One aspartate gives this site its character: it sits in a helix whose other contributions to the surface are mostly leucine, alanine, glycine and valine, so a binder meets a negative charge at the edge of a largely greasy groove. The target is LeuO, a LysR-family, helix-turn-helix transcriptional regulator from Pseudomonadota. Every structure and every binding outcome described here is computed; none has been measured.

Target sequence, LeuO: MHNIDIESVDLNLLRVFVALIEEGGASRAALRLGVTQPAVSAALARLREIYADPLFERTGRGLRPTVRANELAPLIGEALNRCRQALALSVAGKDIKGRTITVGLSDDAEIALGQGLLALVDKHLDGLRILFRQTHSGLVQDMLMRHQVDIAVSAGGLSSP

The aspartate is D108. From it the helix runs past A109, A112, L113, G116, L117 and L120 to H124. Beside it lies a strand, I151 to A155, whose backbone can pair with a strand of the binder, and beyond that a more polar edge with Q141, L144 and H147.

The binder is a 63-residue minibinder. Its helix 1 lies along the leucines, its helix 2 sits near A112 and D108, and its strand 1 pairs with the target strand. The starting design is the first template.

Starting binder sequence: DITKKLNKLIMKYTSEVSKDPDVRKILAEKNISLYLKEKVDGKIKIRRYRFDAETGKFIPVRQ

Predicted complex (target, then binder):
């Protein structure tokens, strides 16, 4: 098993991987990606070399992911989602459009604010997405500094300066 | 400046939702705060805004 340098890998291969996961066949993946089926097959061959795994096995009706491919799918999917967020950044006057904001909510804050906040953003801020993650006062600072959430709403500390 | 715009919008909408008396009561009783990231002198600093039940707004906590 050799180390894989991200800078030596064509990242478009990851788009092919996700298309194969979601479509379940090379022809449908090629159609979705706007490329030929031989191009998809070549990309899969490269992915097999990179991960040292078949990743997909032929069935009578298409392709089924291997255990390794199912383990990779959430990781690769999240990476592409972050790329989509970066590409969706707006300029001047619409600079929040296309963004996903992750809001950390404690249980009480989620009960009080969650649906109302979602409704107002959906109604007034076309293109902005909000994701909620559970947090609490003991995690808030760490989650914010590690960029696990963008904003947090939680109980305040009793000994706050 | 995108971060500042986003912070303002979220604070605006959390305050708008907080106009509901039931929401306001929970926020006050549980001492709910809003935590935002702010860039100060090139460093990320976390600011805490406590809920003020009299105004229905989140106001900054002094350092």
């Amino acid at each position: 098993m050799h180390n894989i340098d991200i800078e030596s890998v064509d990242l478009n291969l990851l788009r092919v991987f996700v298309a194969l996961i979601e479509e379940g066949g090379a022809s449908r993946a090629a159609l979705r990606l706007g490329v030929t089926q031989p191009a998809v097959s070549a990309a899969l061959a490269r992915l097999r070399e990179i991960y040292a795994d078949p990743l997909f096995e032929r069935t009578g009706r298409g392709l089924r992911p291997t255990v390794r491919a199912n383990e990779l799918a959430p990781l690769i999917g999240e990476a592409l989602n972050r790329c989509r967020q970066a590409l969706a950044l707006s300029v001047a006057g619409k600079d929040i459009k296309g963004r996903t904001i992750t809001v950390g909510l404690s249980d009480d804050a989620e009960i009080a604010l969650g649906q109302g906040l979602l409704a107002l953003v959906d109604k007034h801020l076309d293109g902005l997405r909000i994701l909620f993650r559970q947090t609490h006062s003991g995690l808030v600072q760490d989650m914010l500094m590690r960029h696990q959430v963008d904003i947090a709403v939680s109980a305040g500390g009793l000994s706050s300066p | 400046d995108i971060t500042k715009k986003l912070n303002k919008l979220i604070m605006k909408y959390t305050s708008e939702v907080s106009k509901d008396p039931d929401v306001r009561k929970i926020l006050a009783e549980k001492n709910i705060s809003l935590y935002l990231k702010e860039k100060v002198d090139g460093k990320i600093k976390i600011r805490r805004y406590r809920f003020d039940a009299e105004t229905g707004k989140f106001i900054p906590v002094r350092q």

The first variant combines I32F and R48K. In the template, I32 on strand 1 packs against the target's A109 and S154, while R48 on strand 2 packs on G156 and hydrogen-bonds to S160. The predicted affinity conferred by I32F and R48K trails that of the template, which stays unchanged. F32 keeps A109, adds D108 and A155, and loses S154; K48 only grazes P161, and the whole pose shifts. Lysine keeps arginine's charge but not its hydrogen bond here, which may be part of the cost.

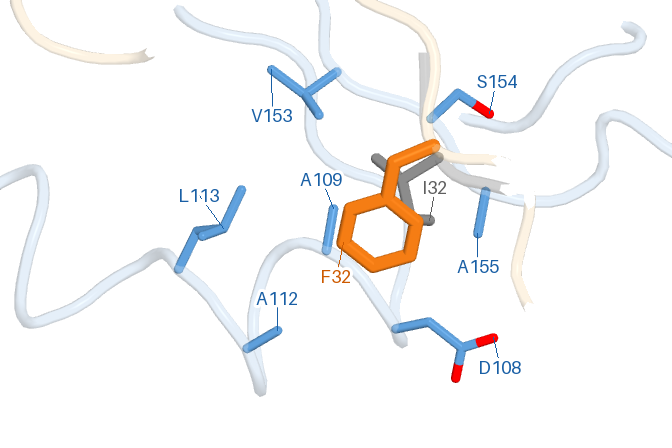
I32F, with the old side chain gray, the new one orange and target residues in blue, including D108, A109, S154 and A155. Throughout, dashed lines are the polar contacts of just the one model drawn; the description keeps to bonds found in a majority of the models.

The next variant carries K5R and E16S, both on helix 1. K5 forms a salt bridge with the target's D95, and E16 packs on L120. The predicted binding outlook for K5R with E16S is negative, so the template stands. R5 keeps the salt bridge, as expected of another positive side chain, but S16 has no steady contact. Nearby, Y13 trades H124 for L117, T14 loses L117 and V17 loses G116, while L34 gains V153. The short serine probably gives up useful packing at L120.

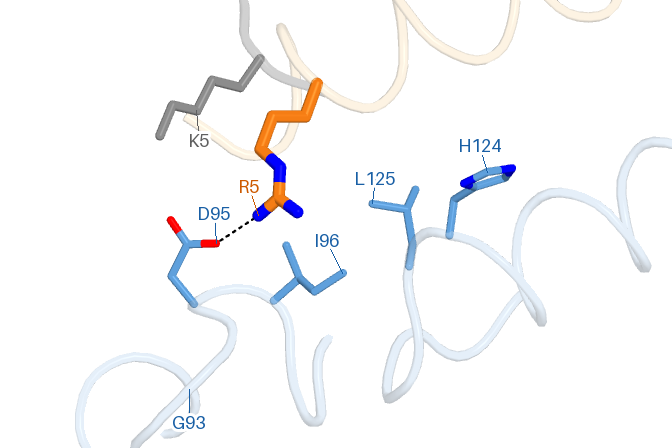
K5R, shown with target residues D95, I96, H124 and L125.

I26F and Y35M come together in the following variant. I26 on helix 2 packs on A112. Y35 on strand 1 packs on V140 and A152 and shares a backbone-backbone hydrogen bond with A152. Benchmarked against the template, this variant is predicted to rank higher for binding, and it becomes the new template. F26 holds A112 and also reaches D108. M35 keeps V140 and the backbone bond but loses its side-chain packing on A152. The pose shifts too: I2 gains I101 and L128, and L9 gains H124, while Y13 loses H124 and L125. A plausible reason is the larger surface that phenylalanine offers at position 26, though the two mutations are not separated.

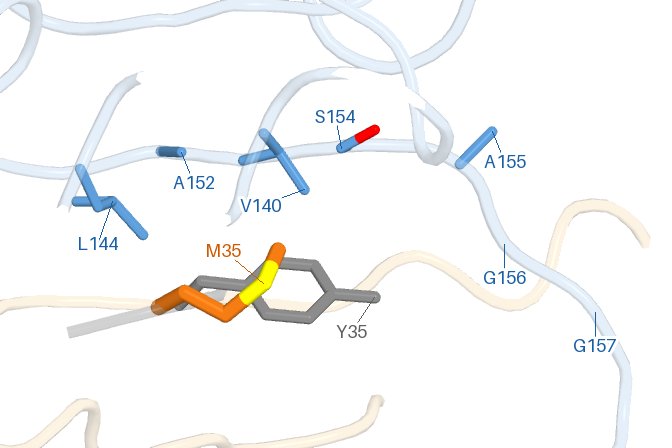
Y35M, shown with target residues V140, L144 and A152.

L6V and I46P are tested next. L6 on helix 1 packs on I101, L125 and I151; I46 on strand 2 packs on Q141, L144 and M145. With these mutations made, the binder is predicted to bind the target worse, and the template is kept. V6 still touches I101 and I151 and exchanges L125 for I130. P46 has no steady contact, although M35 picks up Q141 and K37 picks up M145. The lost hydrophobic packing at position 46 is the likelier weakness.

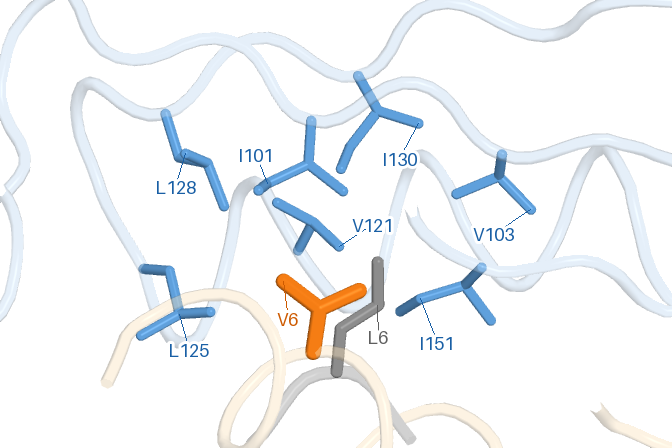
L6V, shown with target residues I101, L125, I130 and I151.

Another variant pairs N31F with K37W. N31, in the loop before strand 1, makes a backbone-backbone hydrogen bond with G156 and packs on G156 and G157. K37, on strand 1, uses its side chain to hydrogen-bond to the backbone of L144 and to H147, and packs on both. Once N31F and K37W are made, the binder is predicted to grip the target far more loosely than the template does, so neither is adopted. The model no longer places the complex with confidence, and no new contacts can be read. Two bulky aromatic rings may simply not fit where slimmer side chains did.

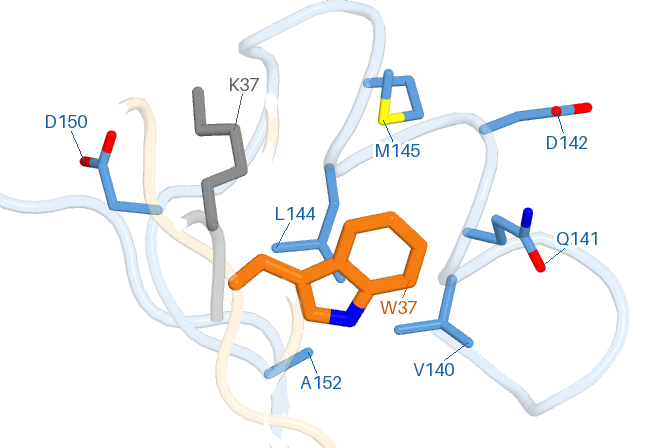
K37W laid onto the earlier design's pose, near target residues V140, L144, M145 and D150.

The next pair is Y13L and V23M. Y13, on helix 1, packs on L113, G116 and L120; V23, on helix 2, has no steady contact in this template. The predicted affinity conferred by Y13L and V23M exceeds that of the template, and both mutations are carried forward. L13 keeps all three of the tyrosine's partners and adds L117, M23 now packs on A112, and V17 gains L113. A purely aliphatic side chain probably suits this leucine-lined patch better than one bearing a hydroxyl.

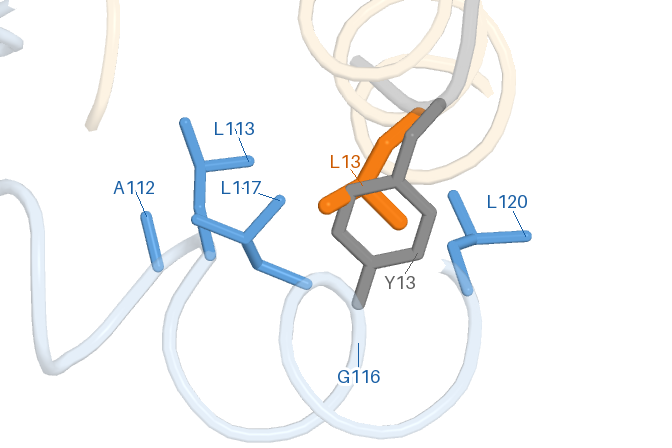
Y13L, shown with target residues L113, G116, L117 and L120.

K5L and K30R follow. In the current pose K5 packs on L125, while K30 on helix 2 packs on D108 and has a backbone-backbone hydrogen bond with G156. The predicted binding outlook for K5L with K30R is strongly negative, and the template does not change. L5 moves to I96 and R99; R30 keeps the backbone bond but loses its packing on D108, and L9 loses H124. These shifts look too modest to account for so large a predicted drop, and the pairing hides which mutation matters more.

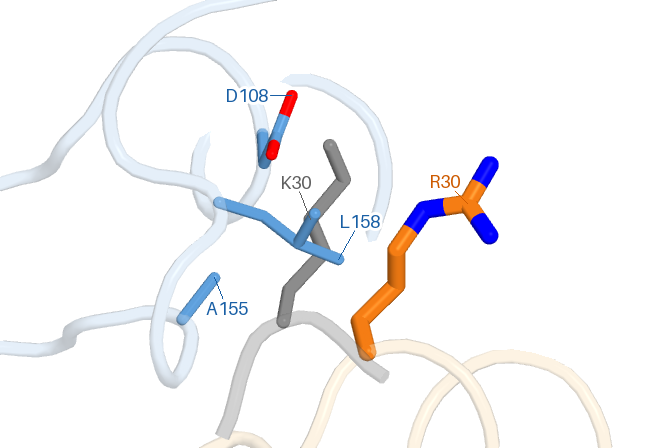
K30R, shown with target residues D108, A155 and L158.

N31H and R50V make up another variant. N31 holds its backbone-backbone hydrogen bond with G156, and R50 on strand 2 touches nothing steadily. Benchmarked against the template, this variant is predicted to rank about equally for binding, and the template is retained. H31 preserves the bond to G156, V50 is as free of contacts as R50 was, and R48 loses a hydrogen bond to Q141. Because the bond at position 31 belongs to the backbone, a change of side chain need not disturb it.

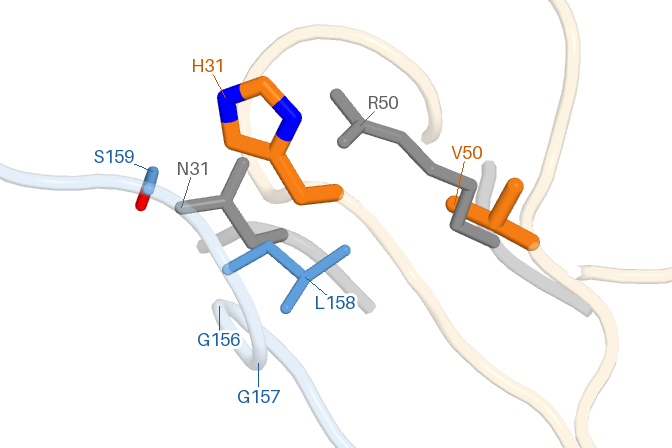
N31H and R50V, shown with target residues G156, G157, L158 and S159.

Helix 2 is altered at two places by F26Y and A28I. F26 packs on D108, I111 and A112, and A28 has no steady contact. With these mutations made, the binder is predicted to bind the target far worse, and the template stays as it is. Yet Y26 keeps all three partners and adds a hydrogen bond to D108, I28 still touches nothing, and N31 gains a backbone-backbone bond with G157. The contacts do not explain this result.

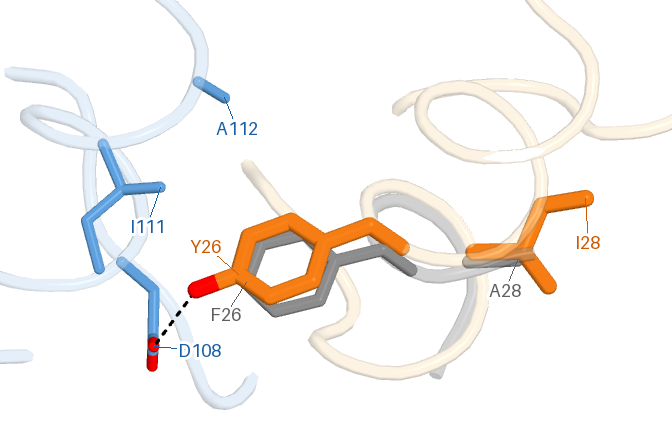
F26Y and A28I, shown with target residues D108, I111 and A112.

I10R and K37Y come next. I10, on helix 1, is buried against L117, I151 and V153. K37 packs on L144, hydrogen-bonds to H147 and forms a salt bridge with D150. Once both are changed, the binder is predicted to grip the target far more loosely than the template does, and the mutations are dropped. Confidence in the pose is lost, so there are no new contacts to compare. Placing arginine's charge among three hydrophobic residues is a likely problem, although K37Y may contribute.

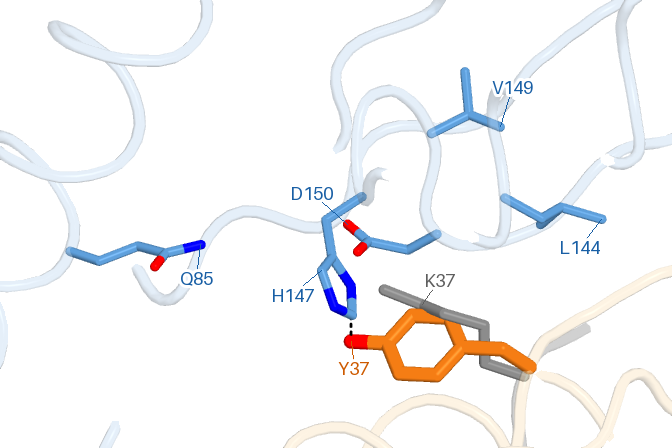
K37Y, shown with target residues L144, H147 and D150.

The next variant has L13P and I32F. L13 packs on L113, G116, L117 and L120; I32 packs on D108, A109 and A155. The predicted affinity conferred by L13P and I32F trails that of the template by a wide margin, and the template holds. Again the model gives no trustworthy arrangement of the two chains. Proline tends to disrupt a helix, and position 13 lies within one, so L13P is a reasonable suspect.

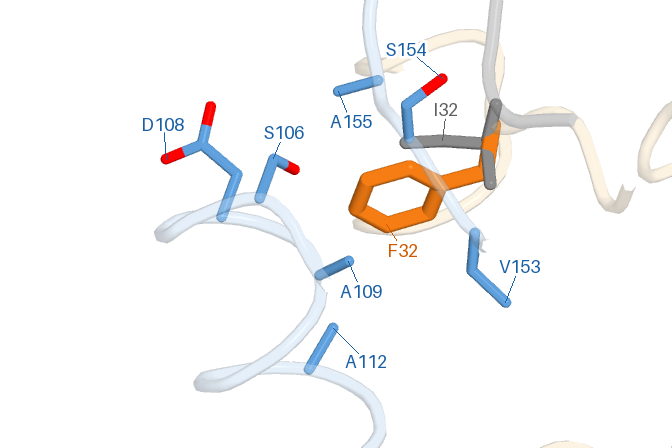
I32F, shown with target residues D108, A109, S154 and A155.

L6I and L13F are then tried together. L6 packs on L125 in this pose, and L13 has the same four helix partners as before. The predicted binding outlook for L6I with L13F is strongly negative, and the template is kept. The modelled pose is too uncertain to show what either new side chain touches. Phenylalanine's bulk may fit poorly where leucine already meets four residues, but L6I is not ruled out as a cause.

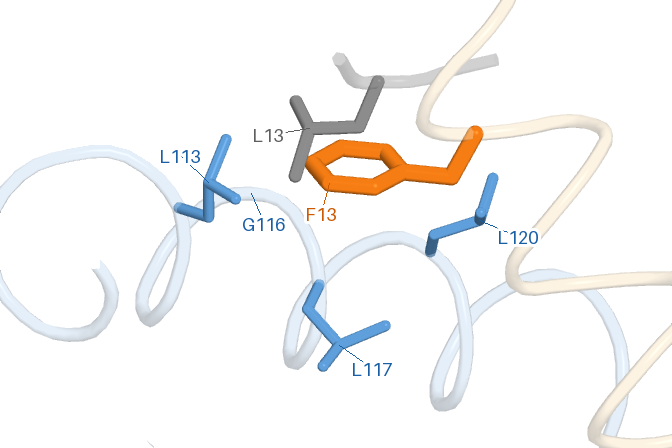
L13F, shown with target residues L113, G116, L117 and L120.

N7K and M35Y form the following variant. N7 on helix 1 packs on I151; M35 packs on V140 and shares the backbone-backbone hydrogen bond with A152. Benchmarked against the template, this variant is predicted to rank higher for binding, and it becomes the new template. K7 has only a marginal contact with I151, but L6 now packs there. Y35 keeps exactly the partners of M35, while I2 loses I101 and R48 loses its bond to Q141. The contacts give no clear reason for the gain.

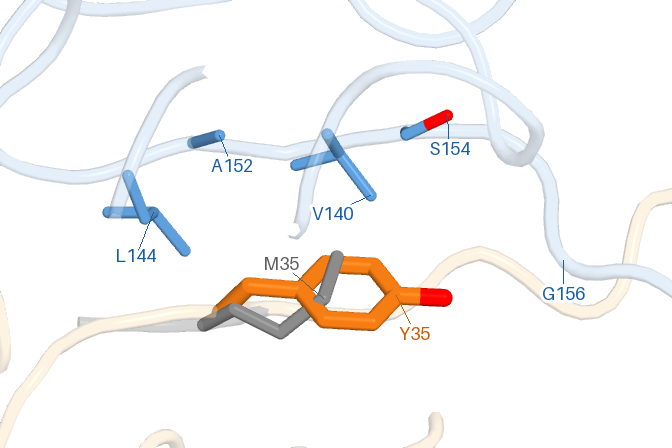
M35Y, shown with target residues V140, L144 and A152.

K37M and K57R come next. K37 packs on L144 and uses its side chain to hydrogen-bond to the backbone of L144 and to H147; K57 on strand 3 touches nothing steadily. With these mutations made, the binder is predicted to bind the target about equally well, and the template is unchanged. M37 gives up both hydrogen bonds, keeps L144 and adds P74, while R57 remains without contact. Methionine's slim, hydrophobic chain may make up in packing what it loses in polarity.

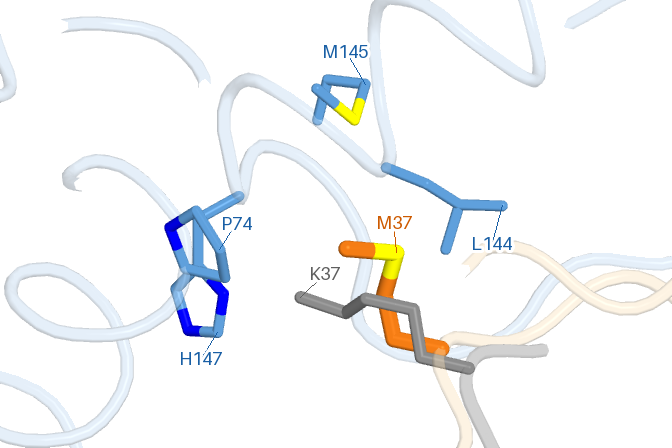
K37M, shown with target residues P74, L144, M145 and H147.

K8R and K57R change two lysines, on helix 1 and strand 3, that have no steady contact with the target. Once they are made, the binder is predicted to grip the target about as tightly as the template does, and the template stays. Neither arginine finds a contact. Swapping one positive side chain for another away from the interface would be expected to matter little.

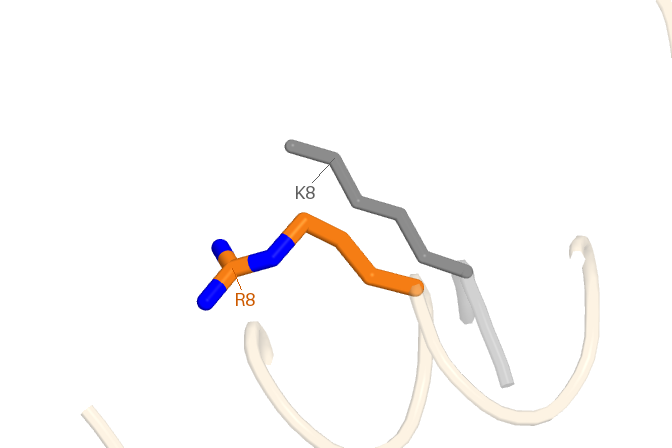
K8R, with no target residue close enough to be drawn.

K12A and N31R complete another pair. K12 on helix 1 has no steady contact. N31 keeps its backbone-backbone bond with G156, packs on G156 and hydrogen-bonds through its side chain to the backbone of G157. The predicted affinity conferred by K12A and N31R equals that of the template, which is not replaced. A12 touches nothing; R31 keeps the backbone bond and exchanges the G157 bond for one to the backbone of S160. One polar contact seems to stand in for another.

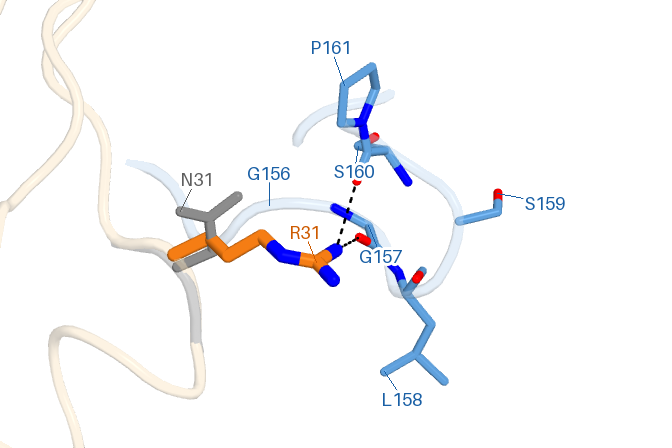
N31R, shown with target residues G156, G157, S160 and P161.

The best design is therefore the template that carries N7K, Y13L, V23M and I26F, with tyrosine back at position 35. It is predicted to bind far better than the starting design, in a confidently modelled pose.

Final binder sequence: DITKKLKKLIMKLTSEVSKDPDMRKFLAEKNISLYLKEKVDGKIKIRRYRFDAETGKFIPVRQ

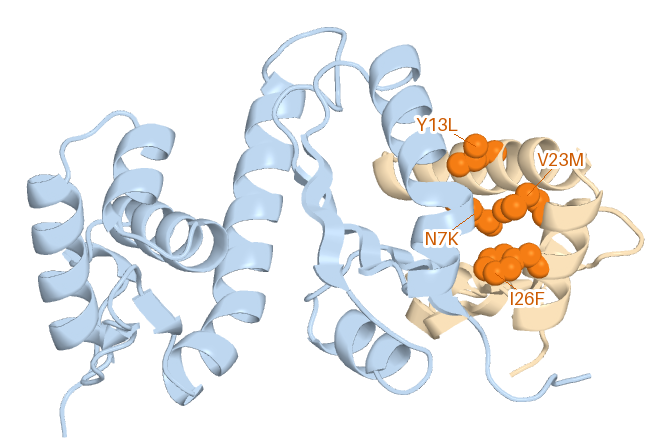
The whole final complex, with the target pale blue, the binder pale orange and the side chains that differ from the start as orange spheres.

What the predictions favor for this target is, first, a hydrophobic helix along its leucines. Binder positions 6, 9, 10 and 13 carry that face, and leucine at 13 looks best among the residues tried; proline and phenylalanine there each coincide with a lost pose, though never alone. Arginine at 10 is best avoided, with the same caution.

Near A112 and D108, the predictions favor methionine at 23 and phenylalanine at 26, each introduced in a successful pair. Lysine at 30 adds a salt bridge to D108 in the final model, and tyrosine at 26 is a doubtful substitute.

Along the target strand, the backbone bonds of positions 31, 33 and 35 to G156, S154 and A152 are worth preserving. Position 31 tolerates histidine or arginine, and position 35 appears in gains both as methionine and as tyrosine. Isoleucine at 32 is the safer choice, since phenylalanine fared worse in both pairs that contained it.

At the polar edge, position 37 seems to want a slim side chain, lysine or methionine, rather than a broad aromatic ring. Position 46 should stay hydrophobic, and proline there is a poor prospect. Positions 8, 12, 50 and 57, which do not touch the target, can vary in the ways tested at little predicted cost.